The target was a secreted protein, or possibly one domain of it, with this sequence: MPKGFKAARSAVIAALESGRYLHAARGDIEVKNLLALGAVSAGDVIEVIRACNGTHYSCSPHHAVPAIEVHVLRRSGWYIKFYFIEPQTWFISVHE

The starting binder was an antibody Fv: VH: QVQLQESGPGLVKPSQTLSLTCSFSGFSSSISTSSFGWIRQPSGKGLEWLAYIFHDGLKDYNPSLKSRLTISKDTSKNQVSLKITSVTAADTAVYFCARILHTNFGYWGQGTLVTVSS VL: DIQMTQSTSSLSASVGDRVTITCRASQRVSRFLAWYQQKPGKAVKLLIYYASNLQSGVPSRFSGSGSGTDYTLTISSLQQEDFATYFCQQNLAEPTTFGQGTKLEIK

Here is the predicted structure of the unmutated complex.
């Protein structure tokens, strides 16, 4: 499991580049996962992530399953959430 | 339809703290999980982004103003607030709040003028 | 900071005209560019996001295009209600920044 901003950034970029991830959902009806909808591409999301620094990063336990670490990169209206469940499966969402 | 309305003091004296609120209606429970931002426009000048607050309470500030800004959300009052400390005449502007959509400002209020003058 | 330049501050056109408004970024913004419409006394309206995606409820006569540093907003057949100021915004780099606006006047 990645620890800290640089490790988390590298892990999510690798997942996006390889396509080895699933789409995560937010629980409310007004927010759409832009990556799942195809409104932004994986390459676009990688570009935003590369522009982030440590001040944009937060990590916290998942509300429903506290053993899962949830990573968030947020910057200038971008909100990118990702977490890892089971061997080698990343869940990624890009929120509006 | 989501509607936003800014409310502010109109006139603030230099060195004081400027407090703004943004009230929204239409989807109070859905709006409490929404993300918002503040933008200002000084007279005769361009728009300037100030801050974001995300659905989960995380925040992001314009780096040039970060030390003077505080953004907050009060879900019980259906309000987003912005405070700017130690104001000067340079803070005279129309202040807008907006709901984030597609990582951008999707729905805007009509703006409220704040004048900083002694 | 990325400076957004709209080279035309004001332009006049007639109903039915095709109008283009341009926006240039001081650095590449990778299509993280939005267009807004501002009318006097009205709330600002998002028209286009991600350079070319039409916001829900916006008439199909509006379109966006461009890449890298150069972007355009096109109104294919100008209507009387399109009198407004139009401005662009980049959201690749922090802080997000705006163009100074282009005022469209209808003859």
């Amino acid at each position: 499991m990645p620890k800290g901003f640089k490790a988390a950034r590298s892990a999510v970029i690798a997942a996006l580049e390889s396509g080895r991830y699933l789409h995560a959902a937010r629980g409310d009806i007004e927010v759409k996962n832009l990556l799942a909808l195809g409104a932004v591409s994986a390459g676009d999301v990688i570009e935003v992530i590369r522009a982030c620094n440590g001040t944009h990063y937060s990590c916290s336990p998942h509300h429903a399953v506290p053993a899962i670490e949830v990573h968030v990169l947020r910057r200038s209206g971008w909100y990118i959430k990702f977490y890892f469940i089971e061997p080698q499966t990343w869940f990624i969402s890009v929120h509006e | 339809q989501v509607q936003l309305q800014e409310s502010g003091p109109g006139l603030v004296k230099p060195s004081q703290t400027l407090s703004l609120t943004c009230s929204f209606s239409g989807f109070s429970s859905s709006i409490s999980t929404s993300s918002f931002g503040w933008i200002r426009q000084p007279s005769g000048k361009g728009l300037e982004w100030l801050a974001y607050i995300f659905h989960d309470g995380l925040k992001d500030y314009n780096p040039s103003l970060k030390s003077r800004l505080t953004i907050s959300k009060d879900t019980s009052k259906n309000q987003v607030s912005l405070k700017i400390t130690s104001v000067t005449a340079a803070d005279t502007a129309v202040y807008f709040c907006a709901r984030i959509l597609h990582t951008n400002f999707g729905y805007w209020g009509q703006g409220t003028l704040v004048t900083v003058s002694s | 900071d990325i400076q957004m330049t709209q080279s035309t501050s004001s332009l006049s056109a007639s109903v039915g005209d095709r109008v283009t408004i341009t926006c240039r970024a001081s650095q590449r913004v990778s299509r993280f560019l939005a267009w807004y419409q501002q009318k006097p006394g009205k709330a600002v309206k998002l028209l286009i996001y991600y350079a070319s995606n039409l916001q829900s409820g916006v008439p199909s006569r509006f379109s966006g295009s461009g890449s890298g540093t150069d972007y355009t907003l096109t109104i294919s057949s100008l209507q009387q209600e399109d009198f407004a100021t139009y401005f662009c915004q980049q959201n690749l780099a922090e802080p997000t920044t705006f163009g100074q606006g282009t005022k469209l006047e209808i003859k």

Let's begin with the site. Binder residues carry HC or LC for heavy or light chain, unprefixed residues belong to the target, and numbering runs sequentially along each chain. At the centre lay R74 to Y79, where two strands were joined by a loop at S76 and G77. HC CDR2 and LC CDR3 both reached this stretch. To one side, LC CDR1 met a helix bearing D44, E47 and V48, while HC CDR3 reached the acidic loop residues E30 and E96.

Every structure here, and every verdict on binding, came from computation rather than measurement. Each mutant was built on the best design so far, the incumbent, and compared with it.

## Mutant 1: LC N53V and LC L92I

Together, LC N53V and LC L92I were predicted to leave binding about the same. LC N53 had only grazed A39, and valine found no lasting partner. LC I92 kept leucine's contact with E47 and its backbone hydrogen bond to R75, and added V48. Elsewhere, HC R99 lost its salt bridge to E30. The starting design remained the incumbent.

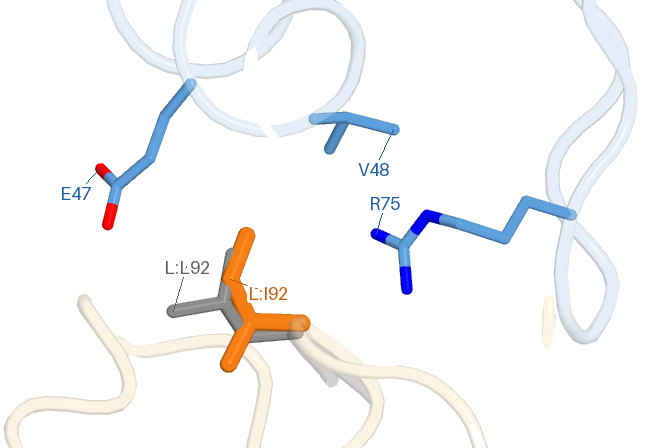
LC L92I beside E47, V48 and R75, with the old side chain gray, the new one orange and target residues blue. Dashes in these pictures mark polar contacts in a single prediction; only those that persist from model to model count as bonds in the text.

## Mutant 2: LC S30Y

LC S30Y was predicted to diminish binding and was dropped. The small CDR1 serine had hydrogen-bonded to E47 on the helix, whereas the tyrosine mutant could not be placed reliably on the target. Tyrosine also has a hydroxyl, but perhaps its ring held that group too far out.

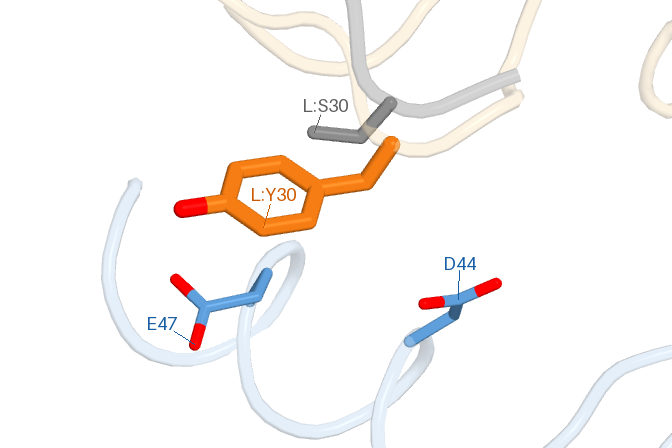
LC S30Y with target residues D44 and E47.

## Mutant 3: HC K59D

The charge reversal HC K59D boosted predicted binding, giving a new incumbent. In CDR2, lysine had scarcely met R74, while aspartate formed a backbone hydrogen bond to it. Removing a positive charge near an arginine may have let the loop settle closer. HC H55 also gained packing and a hydrogen bond with H95, and HC L101 reached E96, although HC R99 lost its bridge to E30 and LC Y50 let go of D44.

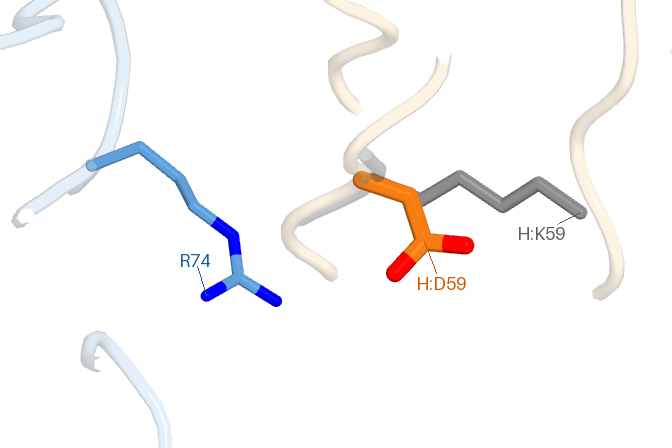
HC K59D with target residue R74.

## Mutant 4: HC H55F and HC T103Y

Pairing HC H55F with HC T103Y was predicted to diminish binding, so neither was kept. HC F55 retained Y79 and H95 and added V31, but could not hydrogen-bond to H95. In CDR3, HC T103 had rested against G77 and W78; tyrosine spread across L34, V40, W78 and V94 to E96, with a backbone hydrogen bond to E96. Meanwhile, LC R31 lost a salt bridge to D44. The losses may have outweighed the broader packing, though neither mutation could be blamed alone.

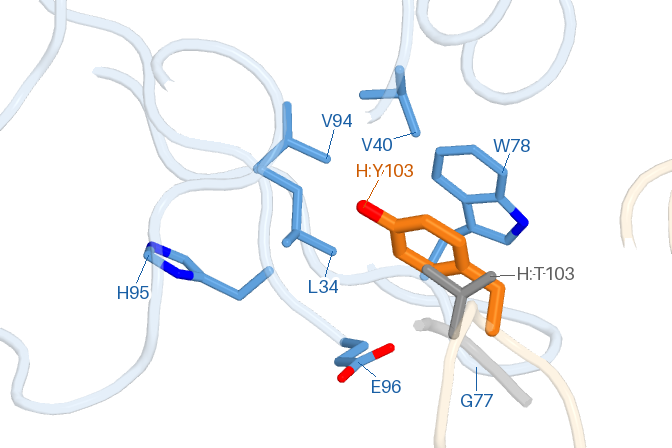
HC T103Y among L34, V40, G77, W78, V94, H95 and E96.

## Mutant 5: HC F54D

HC F54D was predicted to diminish binding sharply, and the incumbent stood. This CDR2 phenylalanine had lain across R74, G77, W78 and Y79, the heart of the site, and with aspartate no convincing complex emerged. A short, charged side chain probably could not replace the ring's packing, even with an arginine nearby.

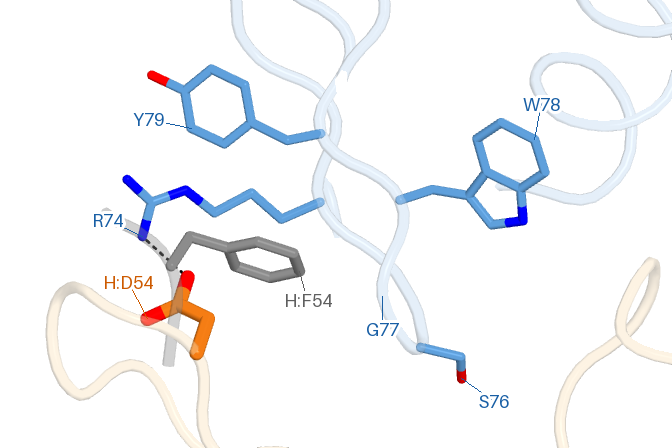
HC F54D with R74 and the stretch from S76 to Y79.

## Mutant 6: HC Y52F

With HC Y52F, predicted binding hardly moved, and tyrosine stayed. Either ring sat against S76 and G77, suggesting that this CDR2 position contributed through its aromatic face and could spare the hydroxyl.

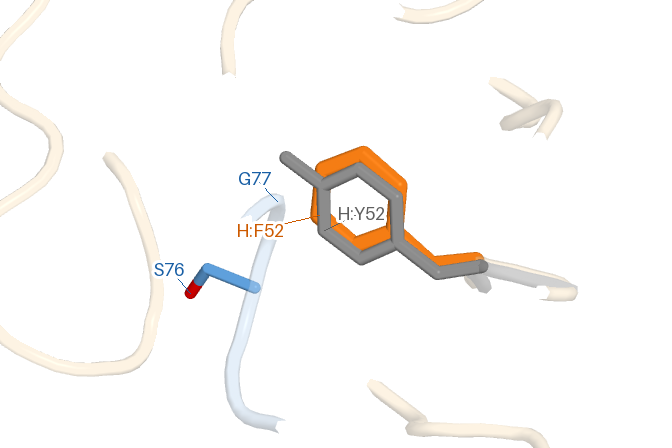
HC Y52F beside S76 and G77.

## Mutant 7: HC Y52H and HC L58I

Combining HC Y52H and HC L58I greatly diminished predicted binding, and both were discarded. Tyrosine had covered S76 and G77, and leucine had nestled against the strand residues S58, V72 and R74. The mutant's position was too uncertain to read new contacts. Histidine is smaller and more polar than tyrosine, and isoleucine branches closer to the backbone than leucine, so either might have spoiled the fit.

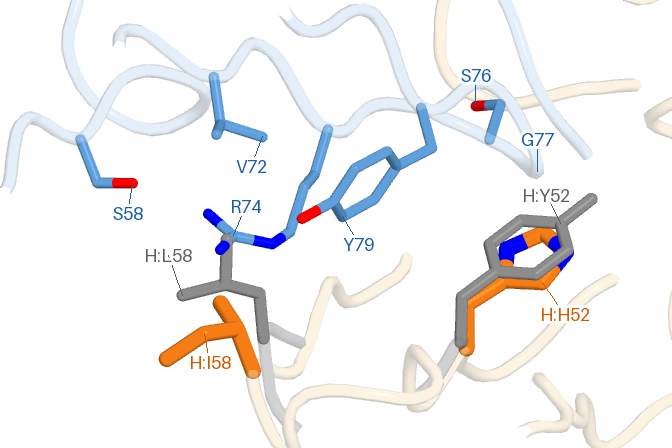
HC Y52H and HC L58I with S58, V72, R74, S76, G77 and Y79.

## Mutant 8: HC T103D and LC N91F

HC T103D with LC N91F was predicted to diminish binding severely, leaving the incumbent in place. Both CDR3 residues had met the central loop: HC T103 touched G77 and W78, while LC N91 touched S76 and made a backbone hydrogen bond to W78. No dependable arrangement was found for the mutant. A buried charge beside W78 or a bulky ring crowding S76 could have been responsible.

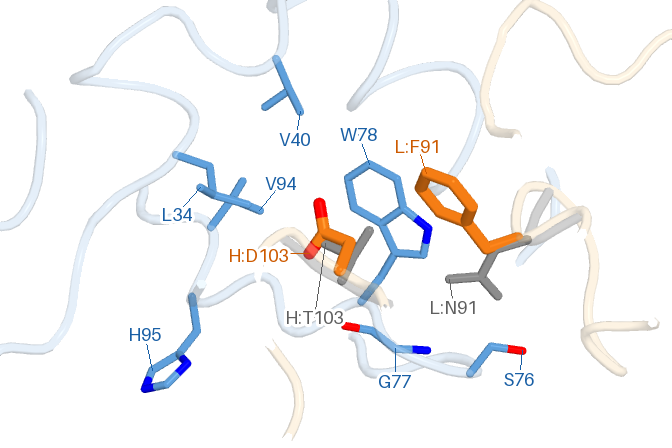
HC T103D and LC N91F, overlaid on the incumbent's pose, near L34, V40, S76 to W78, V94 and H95.

## Mutant 9: HC D59L and HC H102K

Predicted binding was much diminished by HC D59L plus HC H102K, and the pair was set aside. HC D59 had supplied the backbone hydrogen bond to R74, whereas HC H102 only brushed E96. The mutant yielded no trustworthy structure of the complex. Losing aspartate was a plausible cause, given mutant 3, but the new CDR3 lysine could have contributed.

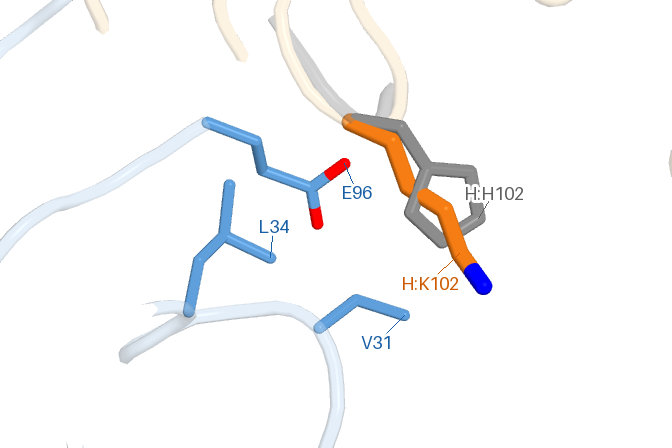
HC H102K with V31, L34 and E96.

## Mutant 10: HC D59P and LC L92K

HC D59P and LC L92K together were predicted to diminish binding steeply, so neither went forward. The original residues had made backbone hydrogen bonds to R74 and R75, respectively, and LC L92 had also leaned on E47. The new contacts could not be established. Proline lacks a backbone NH and restricts the chain's shape, while lysine may have replaced leucine's packing poorly despite the acidic neighbour.

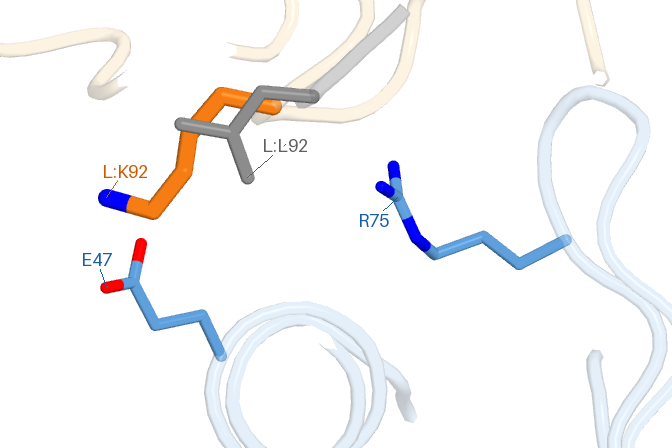
LC L92K beside E47 and R75.

## Mutant 11: LC A93W and LC E94D

The adjacent CDR3 mutations LC A93W and LC E94D were predicted to boost binding, and both entered the incumbent. Alanine had only skimmed R75 and S76, whereas tryptophan reached A51 on the helix. The shorter acid kept its packing and hydrogen bond with H56, gave up R75 and hydrogen-bonded to S76. LC L92 also picked up V48, while HC L101 left E96. Added hydrophobic contact, a better-placed carboxylate or both may have helped.

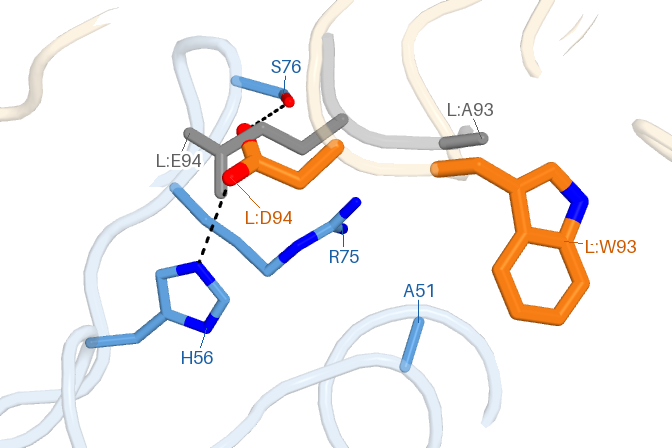
LC A93W and LC E94D with A51, H56, R75 and S76.

## Mutant 12: LC T96V

LC T96V was predicted to preserve binding and was not adopted. Valine, similar in shape but nonpolar, rested against S76, which the CDR3 threonine had hardly reached. LC N91 also gained contact with S76, but packing was lost between HC T103 and G77 and between LC D94 and H56, possibly evening things out.

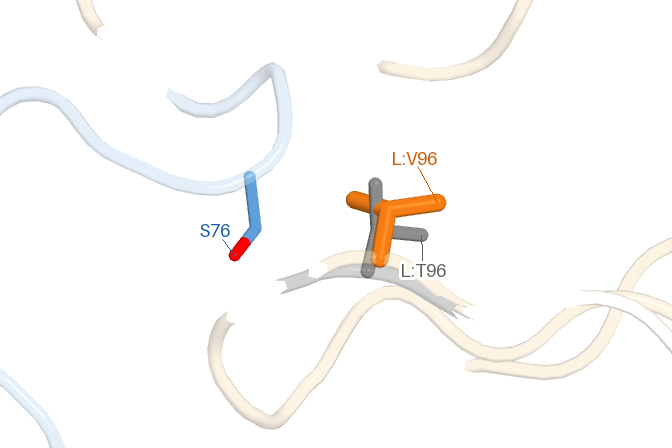
LC T96V next to S76.

## Mutant 13: HC F54Y and LC R31Y

Introducing HC F54Y and LC R31Y diminished predicted binding, and the incumbent held. HC Y54 gained hydrogen bonds to the backbone of R75 and G77 but lost phenylalanine's contact with W78. LC Y31 gave up arginine's salt bridge to D44 and found no stable replacement. The hydrogen bond from HC H55 to H95 also disappeared. The new bonds apparently fell short of compensating, though the two mutations' effects could not be separated.

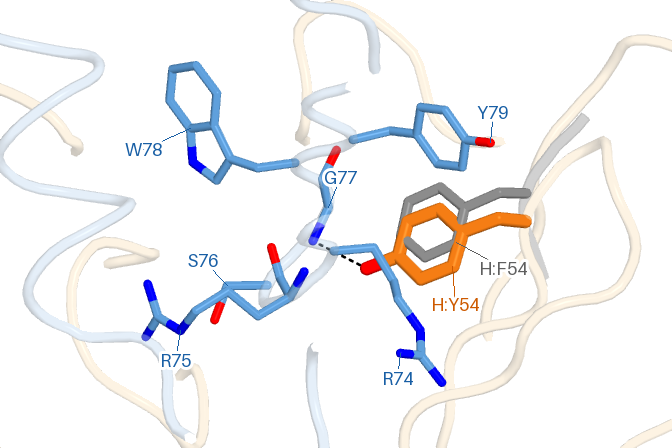
HC F54Y with target residues R74 through Y79.

## Mutant 14: HC L58H and LC D94L

HC L58H alongside LC D94L was predicted to diminish binding drastically, and both were rejected. Leucine had fitted against S58, V72 and R74, and aspartate had hydrogen-bonded to H56 and S76. How the mutant would sit remained unresolved. It put a polar ring at a packing position and a hydrocarbon at a hydrogen-bonding one, and either mismatch could have mattered.

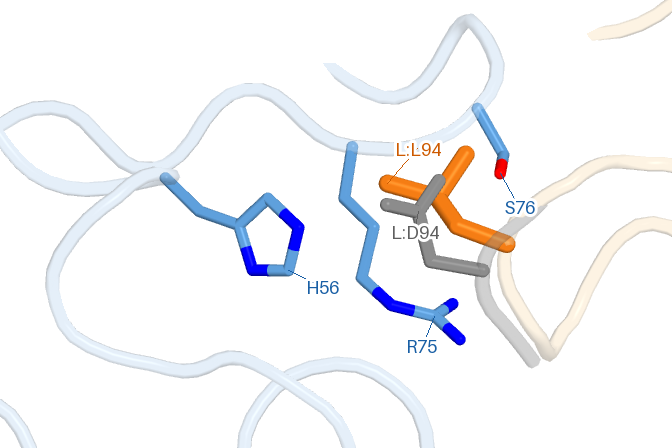
LC D94L near H56, R75 and S76.

## Mutant 15: HC H55W

HC H55W left predicted binding essentially unchanged, so histidine remained. Tryptophan kept Y79 and H95, added V31 and forfeited the hydrogen bond to H95. Other contacts shifted both ways: HC W49 gained S76, for example, while HC L58 lost S58 and V72. That hydrogen bond therefore seemed replaceable, a reason not to blame it alone for mutant 4.

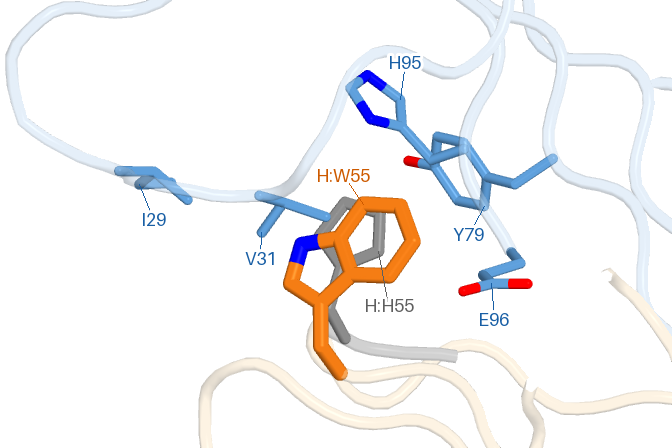
HC H55W among I29, V31, Y79, H95 and E96.

## Mutant 16: HC I100G

HC I100G was predicted to boost binding and joined the incumbent. Its own contacts did not explain why: isoleucine had been marginally in touch with G77 and E96, and glycine only with E96. Elsewhere, HC W49 met S76, HC F54 reached E96, and HC H102 made a backbone hydrogen bond to E96, while HC H55 released H95 and LC Y50 left W78. Removing the side chain may have given CDR3 room or flexibility to resettle.

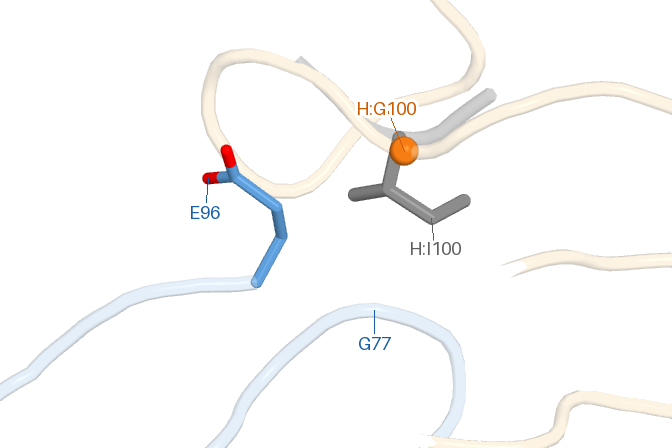
HC I100G with G77 and E96.

## The overall best and its lessons

Mutant 16 ranked highest, with predicted binding far above that of the start. It carried HC K59D, HC I100G, LC A93W and LC E94D: VH: QVQLQESGPGLVKPSQTLSLTCSFSGFSSSISTSSFGWIRQPSGKGLEWLAYIFHDGLDDYNPSLKSRLTISKDTSKNQVSLKITSVTAADTAVYFCARGLHTNFGYWGQGTLVTVSS VL: DIQMTQSTSSLSASVGDRVTITCRASQRVSRFLAWYQQKPGKAVKLLIYYASNLQSGVPSRFSGSGSGTDYTLTISSLQQEDFATYFCQQNLWDPTTFGQGTKLEIK

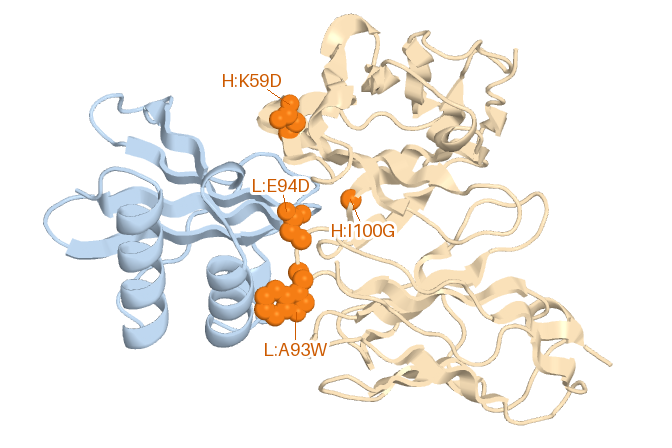
The whole final complex, with the target pale blue, the binder pale orange and side chains differing from the start as orange spheres.

So what did this target want? At the centre, the predictions favored aromatic packing, with phenylalanine at HC 54 and either tyrosine or phenylalanine at HC 52. Backbone hydrogen bonds from HC D59, LC N91 and LC L92 held the same stretch. Along the acidic helix, the best model paired LC R28 and LC S30 with E47, and LC R31 with D44, while LC F32 spanned the helix and W78.

The predictions also favored aspartate at HC 59, glycine at HC 100 and, as a pair, tryptophan at LC 93 with aspartate at LC 94. HC 55 tolerated tryptophan, and LC 96 tolerated valine.

The clearest things to avoid were aspartate at HC 54 and tyrosine at LC 30. Paired mutations argued more tentatively for keeping leucine at HC 58, an aliphatic residue at LC 92, and compact, uncharged polar residues at HC 103 and LC 91. Overall, the predictions favored a close fit around R74 to Y79, flanked by complementary charges, and did not reliably reward extra bulk.